The target is cellular retinoic acid-binding protein 1.

Target sequence: MPNFAGTWKMKSSENFDELLKALGVNAMLRKLAVTAASKPHVEIQQNGEQFYIRTYTTIRTTEINFHIGEEFNEETVDGRKCKSLATWETENKMYCKQTLLSGNGPKTFWTRELRGDELILTFGADDVVCTRIYMRA

Starting minibinder sequence: MNEKDFQRFRKLKLKDNRASHPPEDKKQEREFKRVLDEVYEEFKDKPHEEFLRFAELYIKIFTAH

Modelled complex:
Amino acid sequence: MPNFAGTWKMKSSENFDELLKALGVNAMLRKLAVTAASKPHVEIQQNGEQFYIRTYTTIRTTEINFHIGEEFNEETVDGRKCKSLATWETENKMYCKQTLLSGNGPKTFWTRELRGDELILTFGADDVVCTRIYMRA
Amino acid sequence: MNEKDFQRFRKLKLKDNRASHPPEDKKQEREFKRVLDEVYEEFKDKPHEEFLRFAELYIKIFTAH
């Protein structure tokens, strides 16, 4: 069982503007968000296949609590409410499918993968993928 | 738009931005200030509620993941 537990600090982020564009975020909002280029911290607690993930910056904290294979409530990157279902794609990589509670939009997902000393997070909107790399704090 | 509320937003976002970046990254700080000026110009002649919706969505995006 891979060990995601610990505190992680964002090292890099790629393609976030293109992800926001694919999500329909207007140009002014994208410009402000990309220029801010926040580097959140992530705290993960893990007990078997039960996960608690807290993502935090100076202005906001988000938290998810889930078990692999069981649906949970979440928000997409652009703040729309969804049902999420995380499953193992490989022994070190979870894949999370997101289904909007209402309305239409691109198909979204995320992944979290352990790769050596790095936690690799992806956010997807249709075929557009943003990649964020975290290192243990 | 209510100008006092925008200036309060600007002050808070500049504080957040300084806390989120190395102090030596002066290029990023200058660019962020410039973009905040563009936000002011975009919303100065619009109903205050449009600015509030913009600000709310920005916060959600900034911290989502």

All structures and binding changes described here are computed predictions, not measurements.

If F32->L is made in the starting binder, would you call the result a stronger or weaker binder?

Prediction: Stronger. In the binder's second helix, F32 rests against target L32, T35 and A36, while the smaller leucine keeps only A36. Elsewhere, binder K13 gains a hydrogen bond to the backbone of target A36, and binder F62 trades target A36 for T57. Less bulk may let the binder settle better against this target helix. The mutant becomes the template, the best design so far, on which the next mutation is made and judged.

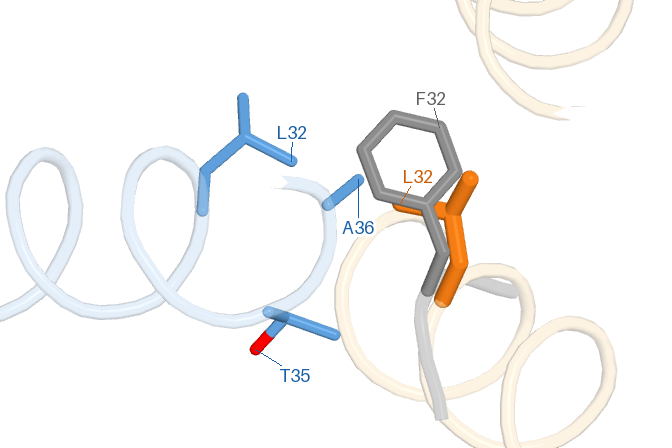
F32->L beside target L32, T35 and A36, with the old side chain in gray, the new one in orange and target residues in blue. The close-ups each come from a single predicted structure, whose polar contacts are dashed; the text goes by what most predictions agree on, which may be fewer bonds.

Is the A64->R mutant worth pursuing for binding?

Prediction: No, it is expected to bind worse. A64, in the binder's tail, touches target V77. Arginine gives that up for a salt bridge with target E75 and a hydrogen bond to the T76 backbone, but it also comes close to target R60. Repulsion between the two positive charges may outweigh the new bonds. The template keeps A64.

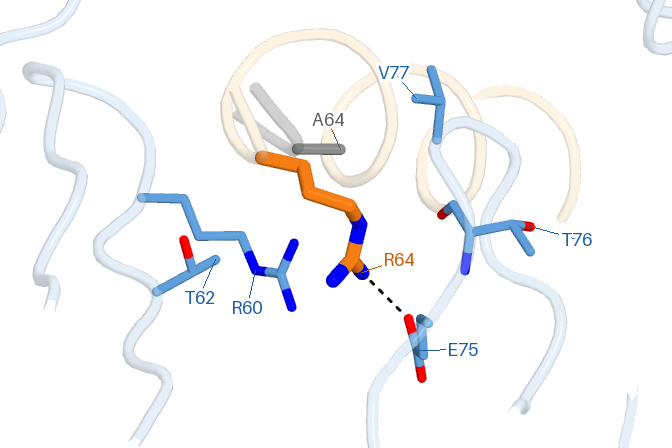
A64->R among target R60, E75, T76 and V77.

Could H65->N weaken the interaction with the target?

Prediction: Unlikely; modelled binding stays similar. H65, the binder's last residue, lies against target F123. Asparagine keeps that contact, reaches target T55 and R112, and forms a hydrogen bond with T55. The extra contacts bring no clear benefit, perhaps because a chain end is mobile, so the template is unchanged.

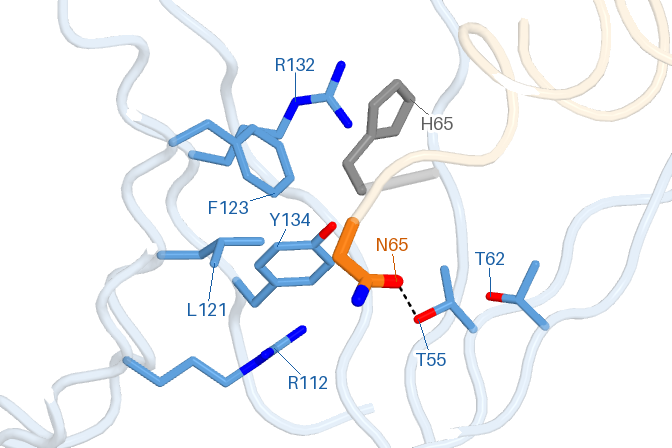
H65->N near target T55, R112 and F123.

If the L12->E mutant were made, would it lose grip on the target?

Prediction: Yes, its computed grip loosens sharply. L12, in the binder's first helix, sits against I59 in a target loop. With glutamate, the binder cannot be placed reliably, so there are no new contacts to read. A likely cause is the cost of pulling a charged group out of water to face a hydrophobic side chain. The mutation is dropped.

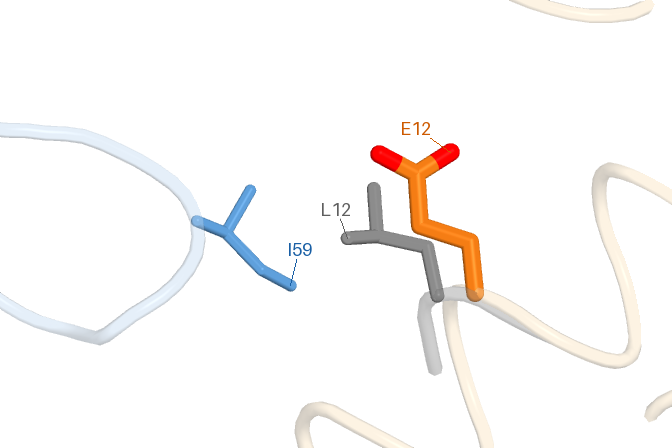
L12->E beside target I59, with the mutant laid onto the template's pose.

Should L12->M go into the affinity-maturation round?

Prediction: Yes; it boosts predicted binding. Methionine meets target I59 as leucine does, and binder T63 gains a hydrogen bond to target T57. Set beside the glutamate result, this suggests that the position needs a nonpolar side chain, and that a flexible, unbranched one fits better. M12 joins L32 in the template.

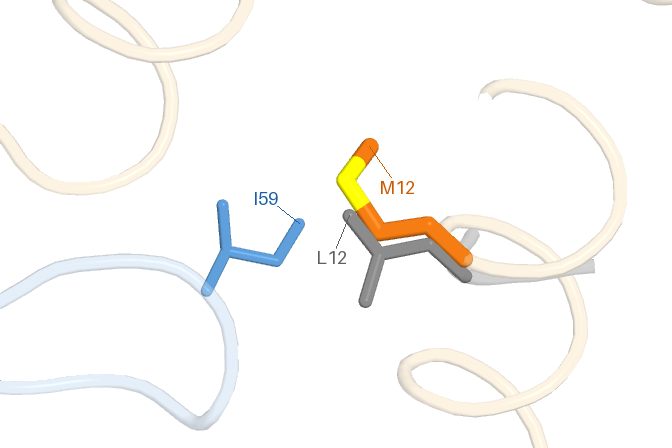
L12->M next to target I59.

With F62->K in place, would you call the result a stronger or weaker binder?

Prediction: Much weaker. F62, in the binder's third helix, nestles against target S38, T57 and I59, and its backbone hydrogen-bonds to S38. The lysine mutant yields no trustworthy bound arrangement. The ring probably fills a sheltered space where a positive charge is poorly accommodated. The template retains F62.

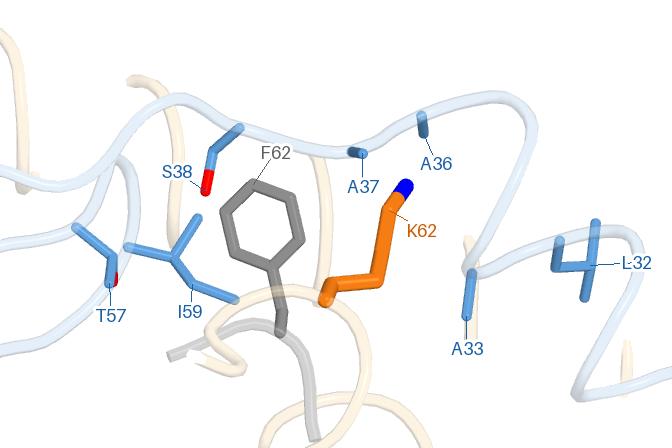
F62->K among target A36, S38, T57 and I59.

Is K13->V worth pursuing for binding?

Prediction: Yes, this mutant is expected to bind better. K13, in the binder's first helix, hydrogen-bonds to the backbone of target A36, whereas valine only grazes target L32 and A36. The gains appear further along the helix: binder D16 hydrogen-bonds to target S38, and binder S20 meets S38 and bonds to the target's K39 backbone. Binder I61 and F62 give up some contacts. The benefit may therefore be indirect, with the first helix seating better along the target loop. V13 enters the template.

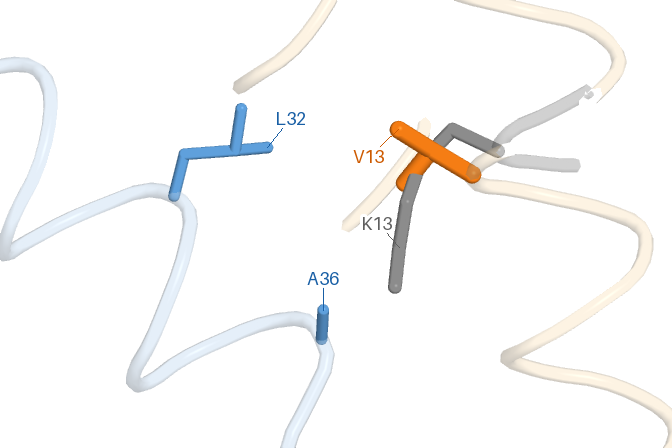
K13->V near target L32 and A36.

Could N17->F weaken the interaction?

Prediction: Unlikely; it is expected to stay much the same. N17, in the binder's first helix, hardly reaches target A36. Phenylalanine makes fuller contact there, while binder S20 loses its contact with target S38. An alanine offers a large ring little surface, which may limit any gain. The template keeps N17.

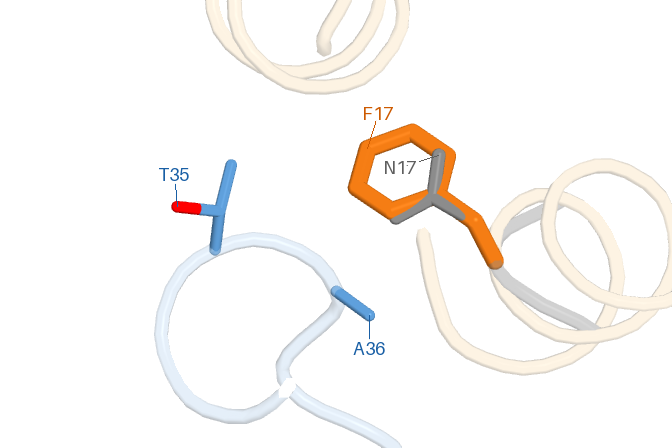
N17->F beside target T35 and A36.

If the Y58->L mutant were made, would it lose grip on the target?

Prediction: No, its modelled grip stays about the same. From the binder's third helix, both side chains press against target L29, L32 and A33, although contacts shift at several other binder positions. This patch seems to need hydrophobic cover more than an aromatic ring or a hydroxyl group. Y58 stays in the template.

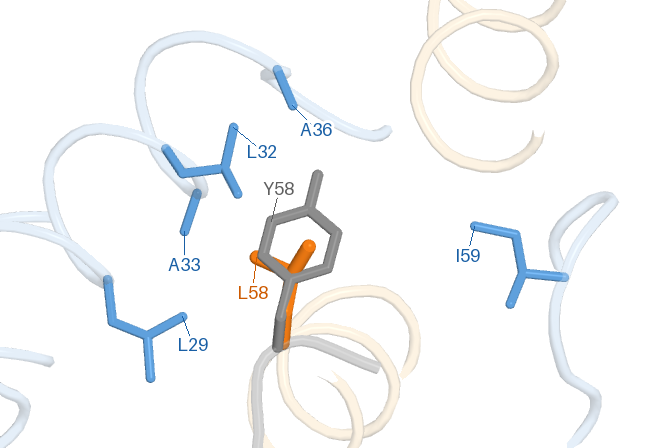
Y58->L facing target L29, L32 and A33.

Should H65->L go into the affinity-maturation round?

Prediction: Optional; computed binding seems unaffected. In the current template, H65 touches target V77 and F123, hydrogen-bonds to the V77 backbone, and bonds through its own backbone to target Y134. Leucine loses those bonds but adds contact with target F16 and R132, and binder A64 meets V77. Extra packing may offset the lost polar interactions. The mutation is not carried forward.

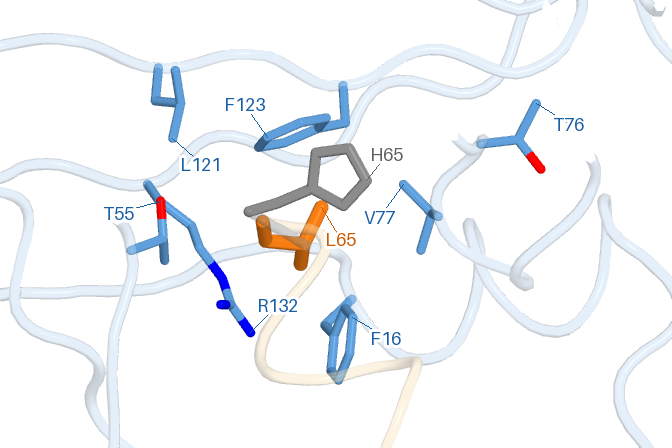
H65->L among target F16, V77, F123 and R132.

If D16->L were made, would you expect a stronger or weaker binder?

Prediction: Weaker. D16, in the binder's first helix, hydrogen-bonds to target S38 and T58 and leans on target I59. Leucine keeps the I59 contact, but its side chain cannot accept hydrogen bonds. Binder S20 also loses its hold on target S38 and K39. Although binder I61 and F62 regain some contacts, the polar network along this loop appears to matter more. The template keeps D16.

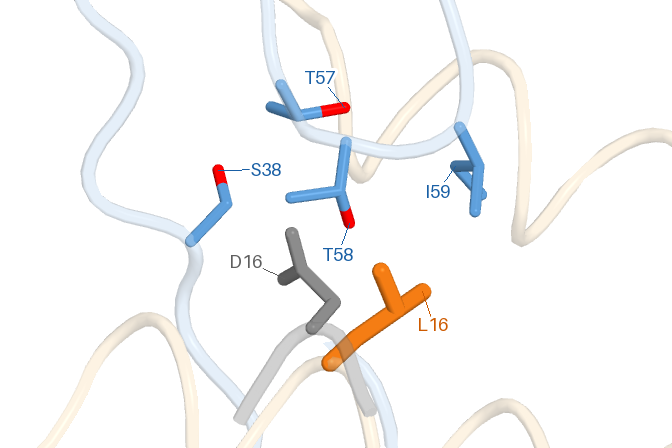
D16->L beside target S38, T58 and I59.

Is the Y58->R mutant worth pursuing for binding?

Prediction: No, it is predicted to bind far worse. Arginine still reaches target L29 and L32 and adds a hydrogen bond to the A36 backbone, but loses tyrosine's contact with A33. Binder H21 loses its own bond to that backbone, and binder T63 no longer rests against target T57. Since leucine is tolerated here, the likely problem is a charge buried against a hydrophobic patch. The template is unchanged.

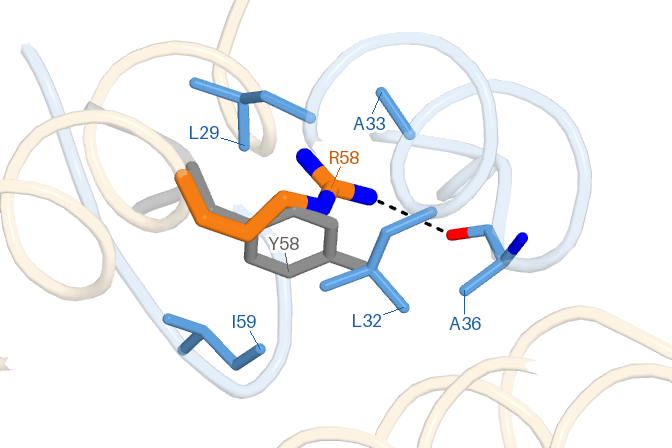
Y58->R facing target L29, L32, A33 and A36.

Could S20->F weaken the interaction with the target?

Prediction: Unlikely; predicted binding remains similar. S20, at the end of the binder's first helix, touches target S38 and K39 and hydrogen-bonds to the K39 backbone. Phenylalanine lies against target H41 and T58 instead. Binder D16 loses its bond to S38 but gains one to the T58 backbone. The exchange looks roughly even, and the template keeps S20.

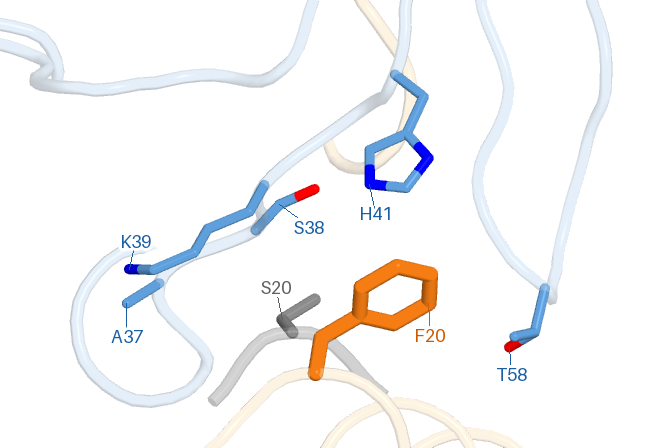
S20->F near target S38, K39, H41 and T58.

Would an N17->R mutant lose grip on the target?

Prediction: No, its expected grip is about the same. Where asparagine only brushes target A36, arginine rests against it and hydrogen-bonds to the backbones of target T35 and A36. However, binder Q28 and H21 lose their bonds to those same residues, so arginine seems merely to take over existing partners. N17 remains in the template.

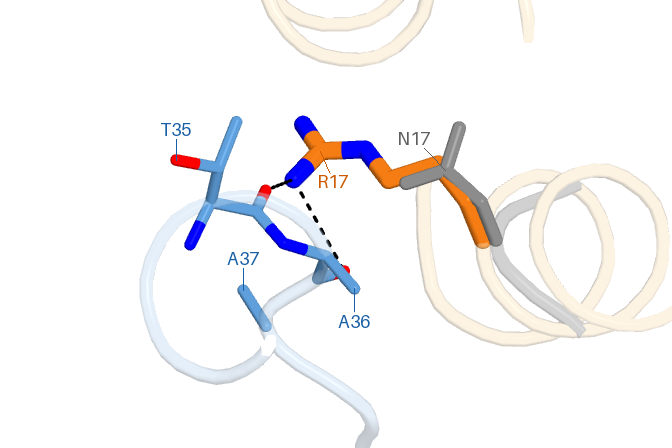
N17->R alongside target T35, A36 and A37.

Does K60->Y belong in the affinity-maturation round?

Prediction: Optional; modelled binding seems unaffected. K60, in the binder's third helix, touches target G79, and its backbone hydrogen-bonds to target R60. Tyrosine lies against both without that bond, and binder I61 picks up target V25. The added packing may simply balance the loss. The template keeps K60.

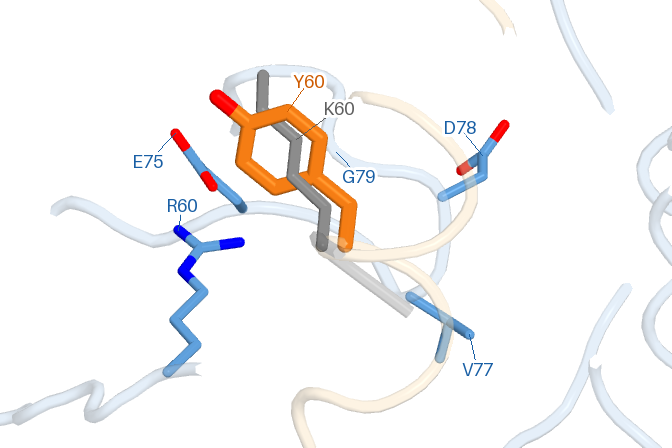
Binder K60->Y near target R60, D78 and G79.

If E38->H were made, would you call the result a stronger or weaker binder?

Prediction: Neither; it is computed to be comparable to the template. E38, in the binder's second helix, touches target M28 and forms a salt bridge with target K31. Histidine loses the bridge and only skims M28. The charge pair may contribute little because water competes for both partners, as is common at an interface's edge. E38 is retained.

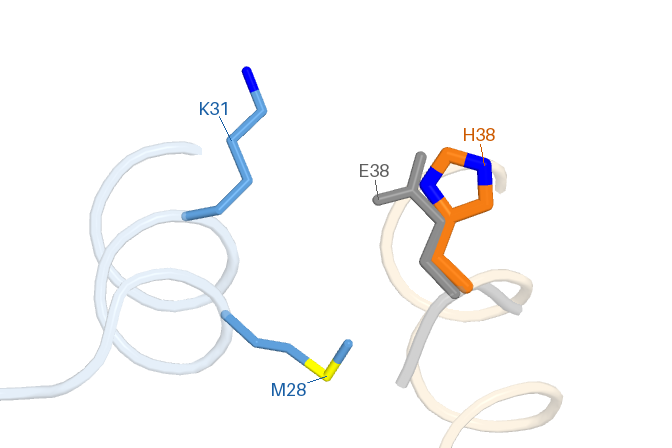
E38->H beside target M28 and K31.

Is the H65->Q mutant worth pursuing?

Prediction: Not for binding, which is predicted to be essentially unchanged. Glutamine keeps the tail's contact with target F123 but loses histidine's interactions with target V77 and Y134, while binder A64 meets V77. With asparagine and leucine also tolerated, no particular hydrogen bond at this position seems essential. The template keeps H65.

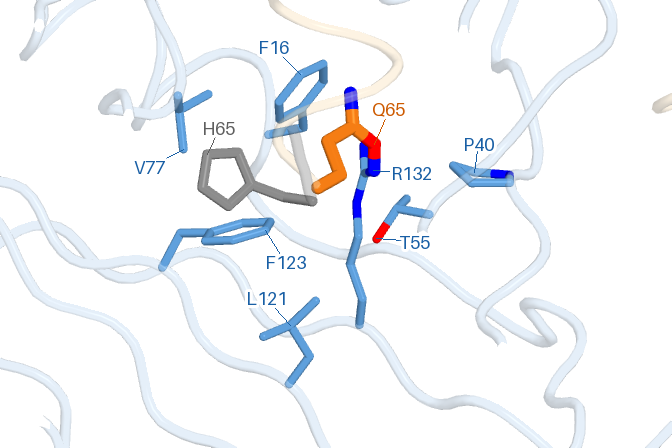
H65->Q among target V77, F123 and R132.

The best design overall carries F32->L, L12->M and K13->V. It is predicted to bind far better than the starting binder, and its interface is modelled with confidence.

Final sequence: MNEKDFQRFRKMVLKDNRASHPPEDKKQERELKRVLDEVYEEFKDKPHEEFLRFAELYIKIFTAH

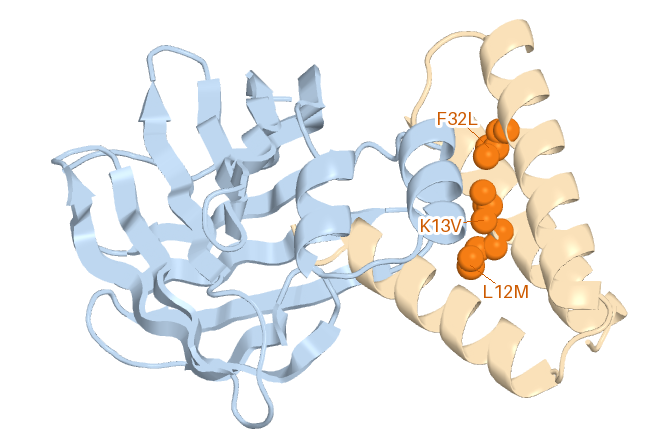
The whole final complex, with the target in pale blue, the binder in pale orange and the side chains from L12->M, K13->V and F32->L as orange spheres.

The predictions favor a binder that covers two hydrophobic areas of the target: the helix face formed by M28, L29, L32, A33 and A36, and the loop residue I59. On the binder, that means a nonpolar side chain at position 12, with methionine ahead of leucine, tyrosine or leucine at 58, and phenylalanine kept at 62. Leucine is favored over phenylalanine at 32 and valine over lysine at 13, possibly because they let other residues seat better. Binder V35, L36, V39 and F54 also cover the target helix, though no mutant tests them.

Beside this packing, the predictions favor a hydrogen-bond acceptor such as aspartate at binder position 16, facing target S38 and T58. Binder positions 17, 20, 38, 60 and 65 tolerate the replacements tried without clear gain, so a new contact alone is no sign of improvement. The changes to avoid are charges at the hydrophobic binder positions (glutamate at 12, arginine at 58, lysine at 62), a nonpolar replacement for D16, and arginine at 64, close to the target's R60.